# A minibinder against ribosomal protein bL25

The starting design was an 85-residue minibinder that laid its first strand against large ribosomal subunit protein bL25 from Blattabacterium, with two loops adding further contacts. All structures and binding effects described here came from computation rather than measurement.

Target: MNNMKYINIYGKKRNIGKKAVRSIRFSGEVPCVLYGKNINIPFSTALESFKNLIHTTLNWVNIQIEGERTNINAIQKEIQLDPISERILHADFCKIEDNKPITLEIPVKTFGMPIGVSRGGEYYSPIRKLKVKALPSYFPEYIKLDISRLNIGEKITVKDISKKEYTILHPINTLIARVKHSRTTTTTTNSSKSSQDEKKD

Starting design: MRWIEFSWDLAELSEEQQRRVYRRLKRDAEALEATGDYDIRLRVERVRSSRTGEIVYDIEVSFRKKHPNAPPIPASFGDVSDIAQ

Predicted complex (target, then binder):
Amino acid sequence: MNNMKYINIYGKKRNIGKKAVRSIRFSGEVPCVLYGKNINIPFSTALESFKNLIHTTLNWVNIQIEGERTNINAIQKEIQLDPISERILHADFCKIEDNKPITLEIPVKTFGMPIGVSRGGEYYSPIRKLKVKALPSYFPEYIKLDISRLNIGEKITVKDISKKEYTILHPINTLIARVKHSRTTTTTTNSSKSSQDEKKD
Amino acid sequence: MRWIEFSWDLAELSEEQQRRVYRRLKRDAEALEATGDYDIRLRVERVRSSRTGEIVYDIEVSFRKKHPNAPPIPASFGDVSDIAQ
């Protein structure tokens, strides 16, 4: 069953070019583009339309452009922010179709504190997002990973989180999270160098 | 010493259970910080589900050892198994 909820966005076609864009922003609107195969529609929408969009996750939108009879389902791609004011300067949306796979970067969210850390291990997690290919209705909001049972010397890879509903476009042995053995400084050196560091397993 | 951070998922908890988790994590964080061994930062993040529109709360706790000899973070830290019954 499709549990996806689209955020409704109402917009209107806009003129392009530097002068038009400046005028749109002055009026309190955001210049946007809706693109896809055989479609490229510049439009604008009210800044408050972005109140319900979550900056750190996937935003599925249903776009109604004034004068058009049909709404278009899309995924938010890029949002350009002013680095000082953090105002939204521009937003890109990509048209989606329910029966065509798309590739998106999906956040990995880990939960819990690993037991290996309580035993003195060092937690290491190099990846925040994974490329996932799936039909739109099968995308999770994030890949949830409970790391509470992860002990010293253990790891979680792409193989451990694979599911039938979507394809992760990374090698199956790609490291997602591990707890490493803790090491003291190895400044005891050379011949008397600390075998102890190697034995802190 | 570098920062490490862990999160707690409150999505399936009642509002009262969420408050209990927050209070426990805050108390655990304050106790650990009081030992003088760690810098700790607690942050609550409101995350709106793009699929359902519901607000889901995440709590993040960030840890940084103040010195190499700091003892490990206790296993009891953030144990909320008794809350999520």
């Amino acid at each position: 069953m499709n549990n996806m909820k689209y955020i409704n966005i109402y917009g209107k076609k806009r003129n392009i070019g530097k002068k038009a864009v400046r005028s749109i922003r002055f009026s309190g609107e955001v210049p946007c583009v809706l693109y896809g195969k055989n479609i490229n529609i510049p439009f604008s929408t009210a800044l408050e339309s972005f109140k319900n969009l979550i900056h750190t996750t996937l935003n599925w939108v249903n776009i109604q452009i004034e004068g058009e009879r049909t709404n278009i389902n899309a995924i938010q791609k890029e949002i350009q922010l002013d680095p000082i004011s953090e105002r939204i300067l521009h937003a890109d949306f990509c048209k989606i179709e329910d029966n065509k796979p798309i590739t998106l970067e999906i956040p990995v969210k880990t939960f819990g504190m690993p037991i290996g850390v309580s035993r003195g291990g060092e937690y290491y997690s190099p990846i925040r997002k994974l490329k996932v290919k799936a039909l739109p209705s099968y995308f999770p909001e994030y890949i949830k990973l409970d790391i509470s049972r992860l002990n010293i010397g253990e790891k979680i890879t792409v193989k451990d989180i694979s599911k039938k509903e979507y394809t992760i476009l990374h090698p199956i042995n790609t490291l997602i999270a591990r707890v490493k053995h803790s090491r003291t400084t190895t400044t005891t050196t050379n011949s008397s160098k600390s075998s102890q560091d190697e034995k802190k397993d | 010493m570098r920062w490490i951070e862990f999160s707690w998922d409150l999505a399936e908890l009642s509002e009262e259970q969420q408050r209990r988790v927050y209070r426990r994590l805050k108390r655990d964080a304050e106790a650990l910080e009081a030992t003088g061994d760690y810098d700790i930062r607690l942050r609550v993040e409101r995350v709106r589900s793009s699929r359902t529109g519901e607000i889901v709360y995440d709590i993040e706790v960030s840890f940084r050892k103040k010195h190499p000899n700091a003892p490990p973070i206790p296993a009891s830290f953030g144990d909320v198994s008794d809350i999520a019954q």

On the first strand, binder Phe6 sat among target Met113, Pro114, Val117, Tyr123 and Ile147, while binder Asp9 formed a salt bridge with target Lys144. The binder loop around Arg51 met target Glu141, and the loop spanning Pro72 to Ala75 lay against target Ser118.

## 1. Methionine in place of Phe63

The variant with methionine in place of Phe63 showed far poorer predicted binding. The ring had only grazed target Met113, yet the variant could not be placed reliably. Phe63 may have supported the binder's own fold.

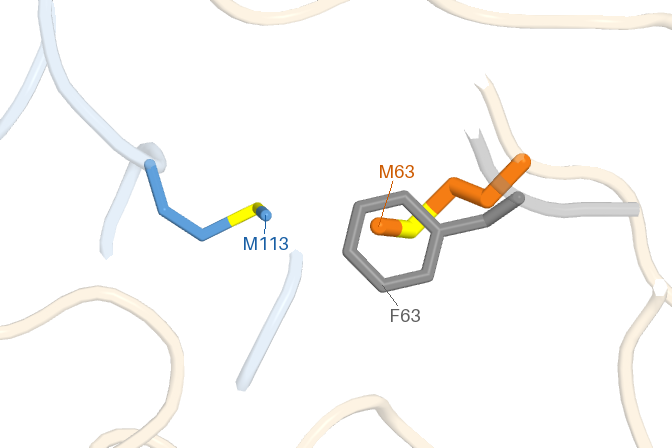
Methionine (orange) in place of Phe63 (gray), with target Met113 (blue). Here and below, any dashes link polar atoms that lie close in one sampled model; the text counts only contacts that most of the models share.

## 2. Valine in place of Phe6, serine in place of Asp58

With valine at 6 and serine at 58, modelled binding was essentially unaffected. Valine reached only target Gly112 and Met113, and serine reduced a salt bridge with target Lys109 to a hydrogen bond. New contacts, including binder Ile4 against target Tyr123, may have compensated. Neither substitution was kept.

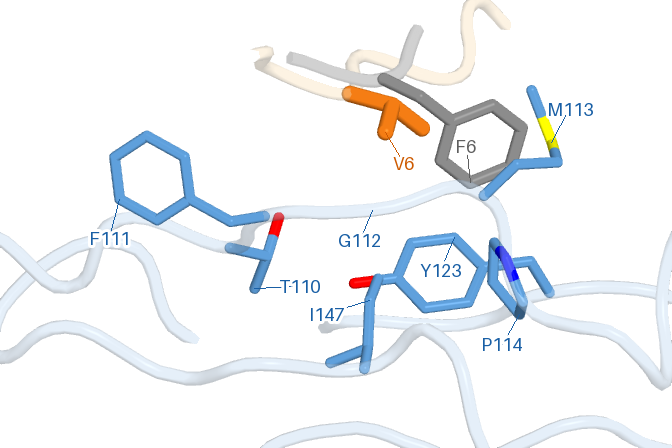
Valine in place of Phe6, near target Gly112, Met113 and Tyr123.

## 3. Valine in place of Ala75

Carrying valine in place of Ala75, the binder was predicted to attach more firmly. Alanine had offered a backbone hydrogen bond to target Ser118, whereas valine rested against both Ser118 and Ile115. Its branched side chain probably covered nonpolar surface beyond alanine's reach. This became the working design.

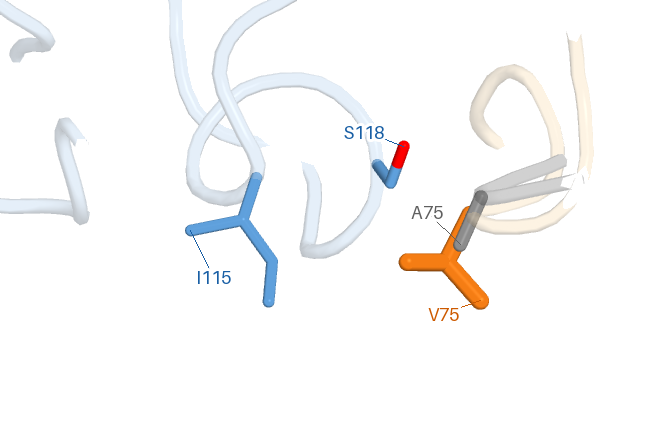
Valine in place of Ala75, with target Ile115 and Ser118.

## 4. Glutamine in place of Ile73

Glutamine in place of Ile73 gave far poorer computed binding. Isoleucine had lain against target Met113, its backbone bonded to Ser118, and no dependable arrangement emerged without it. A polar amide presumably suited the methionine surface badly.

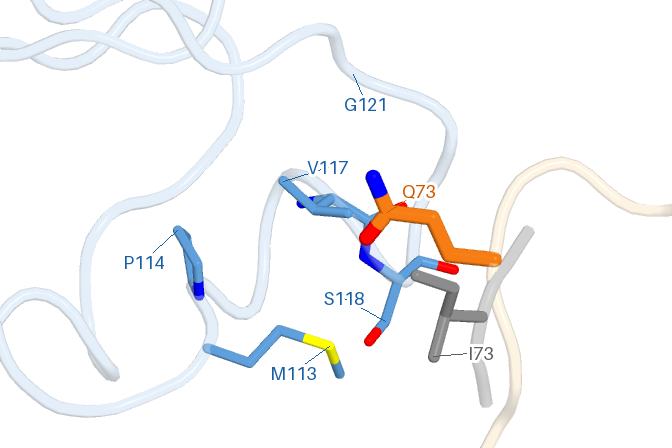
Glutamine in place of Ile73, overlaid on the earlier pose beside target Met113 and Ser118.

## 5. Tryptophan in place of Asp9, methionine in place of Arg48

With tryptophan at 9 and methionine at 48, predicted binding improved. The binder shifted, and the salt bridge to target Lys144 gave way to an indole lying against Thr57, Lys109, Tyr142 and Lys144, with backbone hydrogen bonds to Thr110 and Lys144. Aromatic rings pair well with tyrosine and the hydrocarbon stems of lysines. Methionine gave up arginine's contacts with target His55 and Thr56. This round did not separate the two substitutions, and both entered the working design.

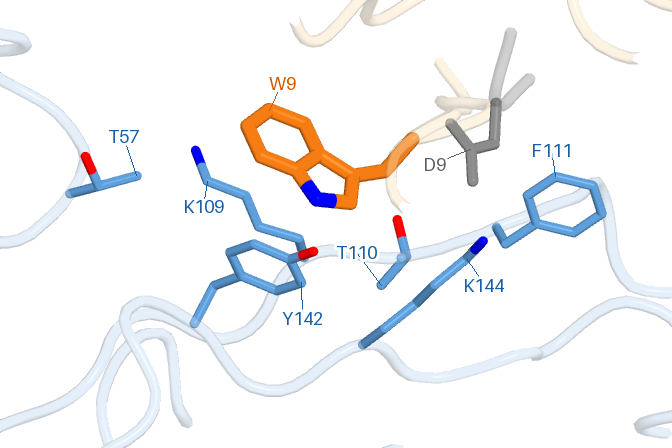
Tryptophan in place of Asp9, among target Thr57, Lys109, Tyr142 and Lys144.

## 6. Glutamine in place of Phe6, leucine in place of Glu12

Carrying glutamine at 6 and leucine at 12, the binder was expected to attach far less firmly. No trustworthy placement was found. The substitutions removed both the ring beside target Met113 and the carboxylate bonded to target Tyr142, so either could have been responsible.

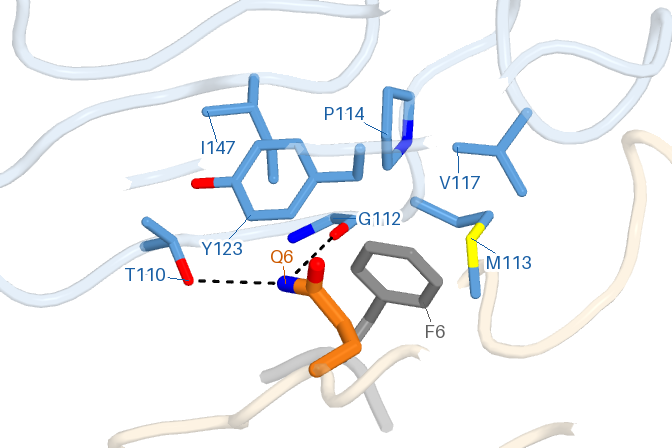
Glutamine in place of Phe6, near target Met113, Pro114, Val117 and Tyr123.

## 7. Arginine in place of Leu10

The variant with arginine in place of Leu10 showed poorer modelled binding. Leucine had scarcely reached target Phe111, while arginine leaned on it and formed a salt bridge with Asp146. However, binder Trp9 and Ala11 lost their hold on target Lys144, which may have outweighed the new charge pair.

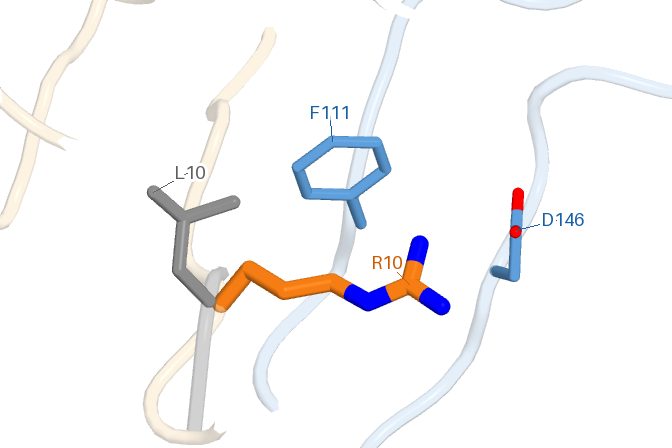
Arginine in place of Leu10, with target Phe111 and Asp146.

## 8. Leucine in place of Phe6, valine in place of Glu12

With leucine at 6 and valine at 12, predicted binding suffered greatly. Leucine kept most of the ring's partners but missed target Val117, and valine could not hydrogen-bond to target Tyr142. Binder Trp9 and Ala11 again let go of target Lys144. The damage could not be assigned to one substitution.

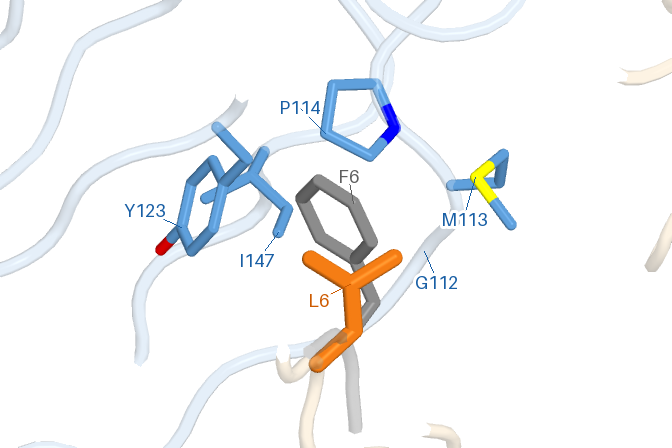
Leucine in place of Phe6, with the old binder overlaid on the new pose near target Met113 and Tyr123.

## 9. Glutamine in place of Trp9

Carrying glutamine in place of Trp9, the binder was predicted to hold less firmly. Glutamine touched target Phe111 and hydrogen-bonded to Lys144 but left Thr57, Lys109 and Tyr142. This single substitution suggested that the broad indole mattered in its own right.

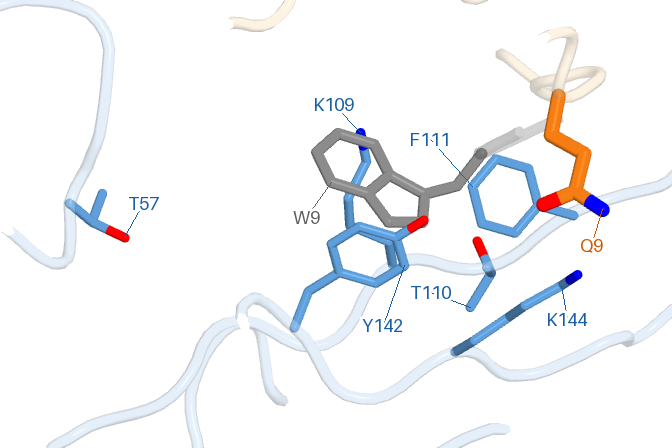
Glutamine in place of Trp9, near target Phe111, Tyr142 and Lys144.

## 10. Isoleucine in place of Val47, glutamate in place of Ile73

The variant with isoleucine at 47 and glutamate at 73 showed far poorer computed binding. Position 47 lost target Ile54 and found no lasting partner. Glutamate stayed against target Met113 and Ser118 but without the backbone hydrogen bond. A charge on nonpolar surface was a plausible cost, consistent with round 4, though it was not tested alone.

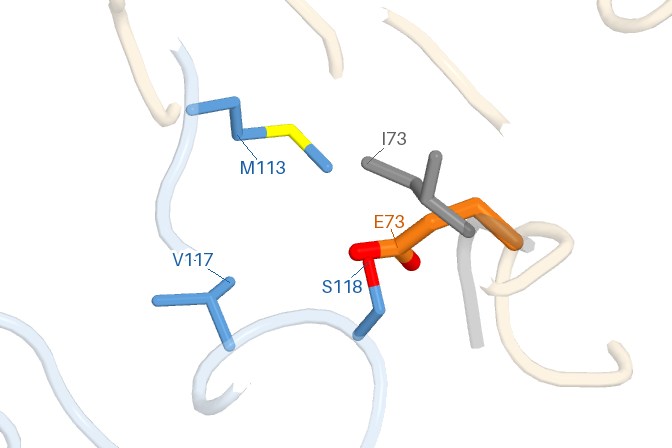
Glutamate in place of Ile73, with target Met113, Val117 and Ser118.

## 11. Tyrosine in place of Phe6

With tyrosine in place of Phe6, modelled binding was about the same. Both rings met target Met113, Pro114, Val117 and Tyr123, so the hydroxyl seemed tolerated without adding anything. The working design kept phenylalanine.

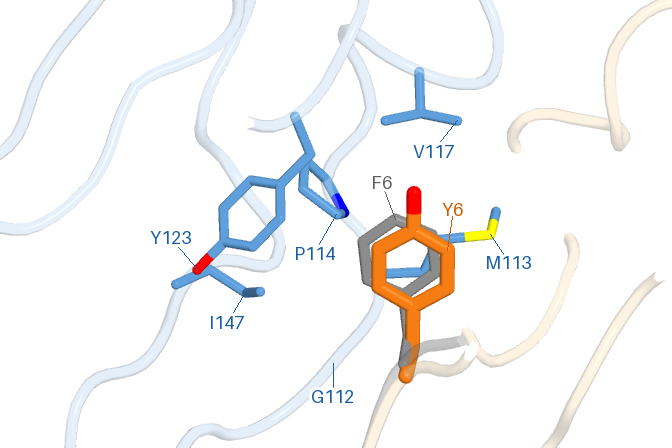
Tyrosine in place of Phe6, among target Met113, Pro114, Val117 and Tyr123.

## 12. Tyrosine in place of Val47

Carrying tyrosine in place of Val47, the binder was expected to attach more firmly. The contact moved from target Ile54 to His55, whose imidazole can pair with an aromatic ring. Binder Met48 also gained a backbone hydrogen bond with His55 and touched target Ile7, suggesting a better seated second strand. Tyr47 joined the working design.

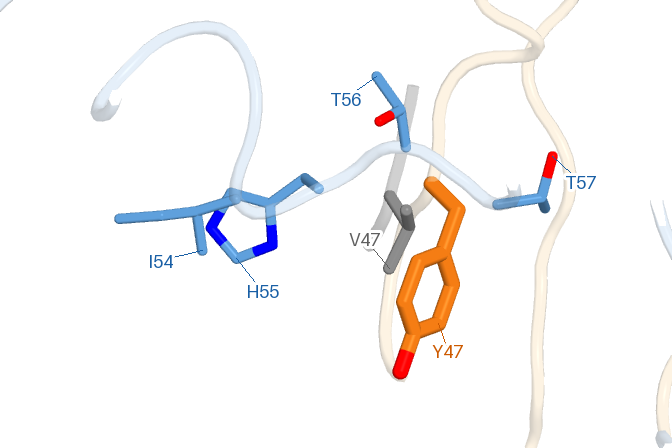
Tyrosine in place of Val47, near target Ile54 and His55.

## 13. Valine in place of Pro74

Valine in place of Pro74 gave far poorer predicted binding. The binder adopted a different pose, with this residue's backbone bonding to target Thr110 instead of Ser118. Proline's rigidity may have held the loop in shape.

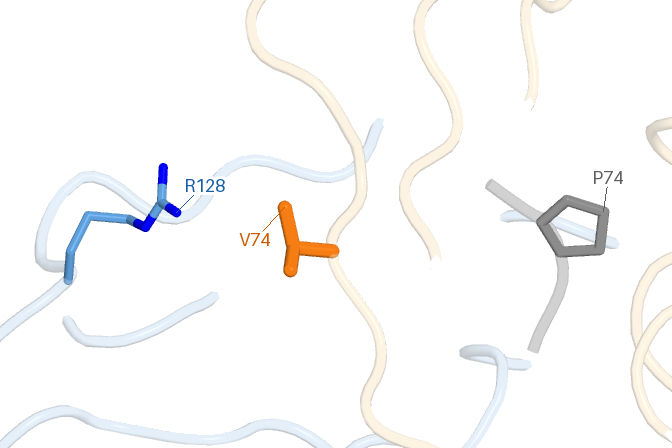
Valine in place of Pro74, with the old binder overlaid on the new pose near target Arg128.

## 14. Leucine in place of Phe6

With leucine at 6 as the only substitution, computed binding suffered. Leucine retained target Met113, Pro114 and Tyr123 but lost Val117 and Ile147, and binder Tyr47 left target His55. Size alone did not explain this, since the smaller valine had been tolerated in round 2, albeit in an earlier design and alongside another substitution.

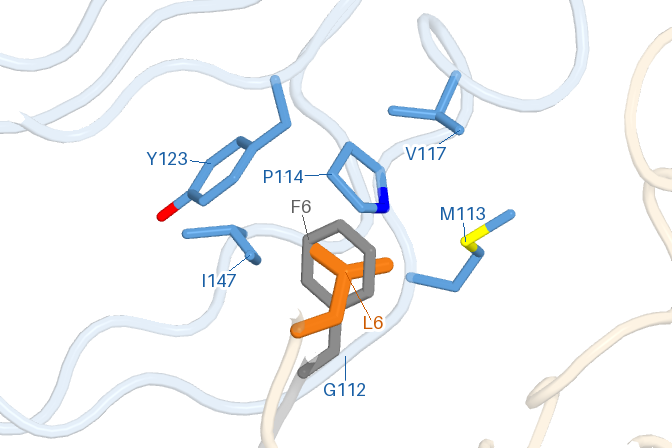
Leucine in place of Phe6, near target Met113, Val117 and Ile147.

## 15. Glutamate in place of Trp9

Carrying glutamate in place of Trp9, the binder was predicted to attach less firmly. A salt bridge with target Lys144 returned, but the pose shifted and position 9 lost target Thr57, Lys109 and Tyr142. As with glutamine, a polar link apparently could not replace broad packing.

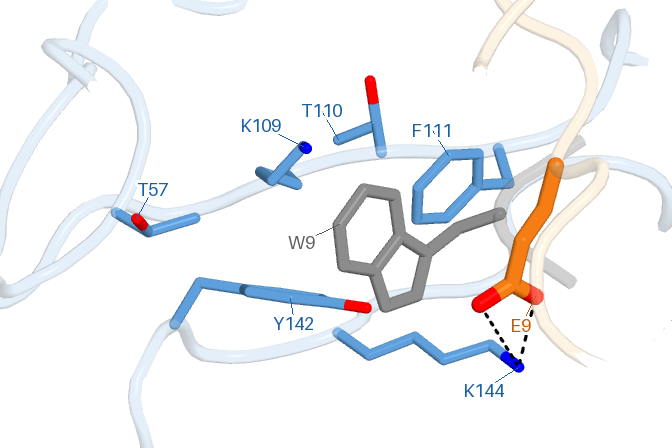
Glutamate in place of Trp9, near target Phe111, Tyr142 and Lys144.

## 16. Phenylalanine in place of Tyr47

The variant with phenylalanine in place of Tyr47 showed essentially unchanged predicted binding. Either ring rested on target His55, suggesting that the hydroxyl was dispensable. Tyrosine stayed.

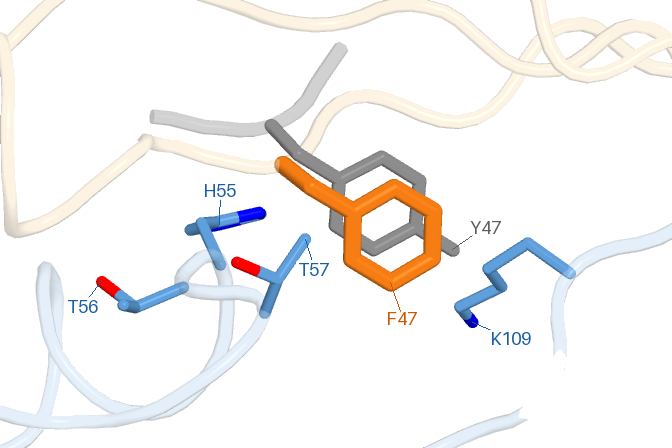
Phenylalanine in place of Tyr47, near target His55, Thr56 and Thr57.

## The resulting design

The best design came from round 12 and carried Trp9, Tyr47, Met48 and Val75. Its predicted binding was far better than the starting design's, and its interface was modelled with confidence.

Final design: MRWIEFSWWLAELSEEQQRRVYRRLKRDAEALEATGDYDIRLRVERYMSSRTGEIVYDIEVSFRKKHPNAPPIPVSFGDVSDIAQ

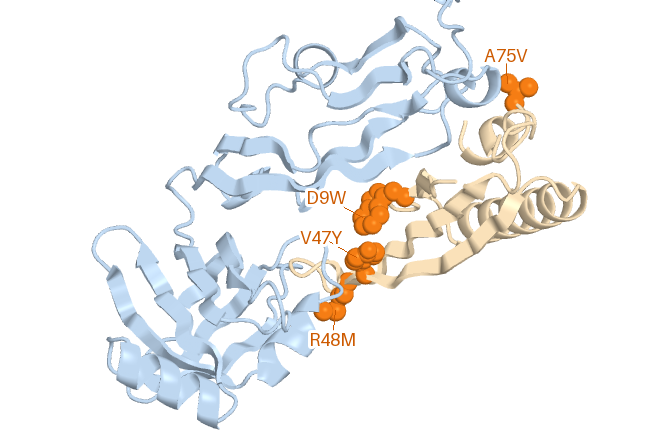
The final complex, with the target pale blue, the binder pale orange and the substituted side chains as orange spheres.

## What the target wanted

The predictions favored a first strand bonded to the backbone of target Thr110 and Gly112 and bearing two aromatic side chains: phenylalanine or tyrosine at binder position 6, against the patch around target Met113, and tryptophan at 9, beside target Lys109, Tyr142 and Lys144. They also favored an aromatic ring at binder position 47 for target His55, and a binder loop of Ile73, Pro74 and Val75 against target Met113, Ile115 and Ser118.

The binder changes to avoid were polar side chains at 9 or 73, leucine at 6, arginine at 10, methionine at 63 and valine at 74. Replacing Glu12 remained suspect but was never tested alone. New salt bridges did not rescue variants that lost the packing around Trp9.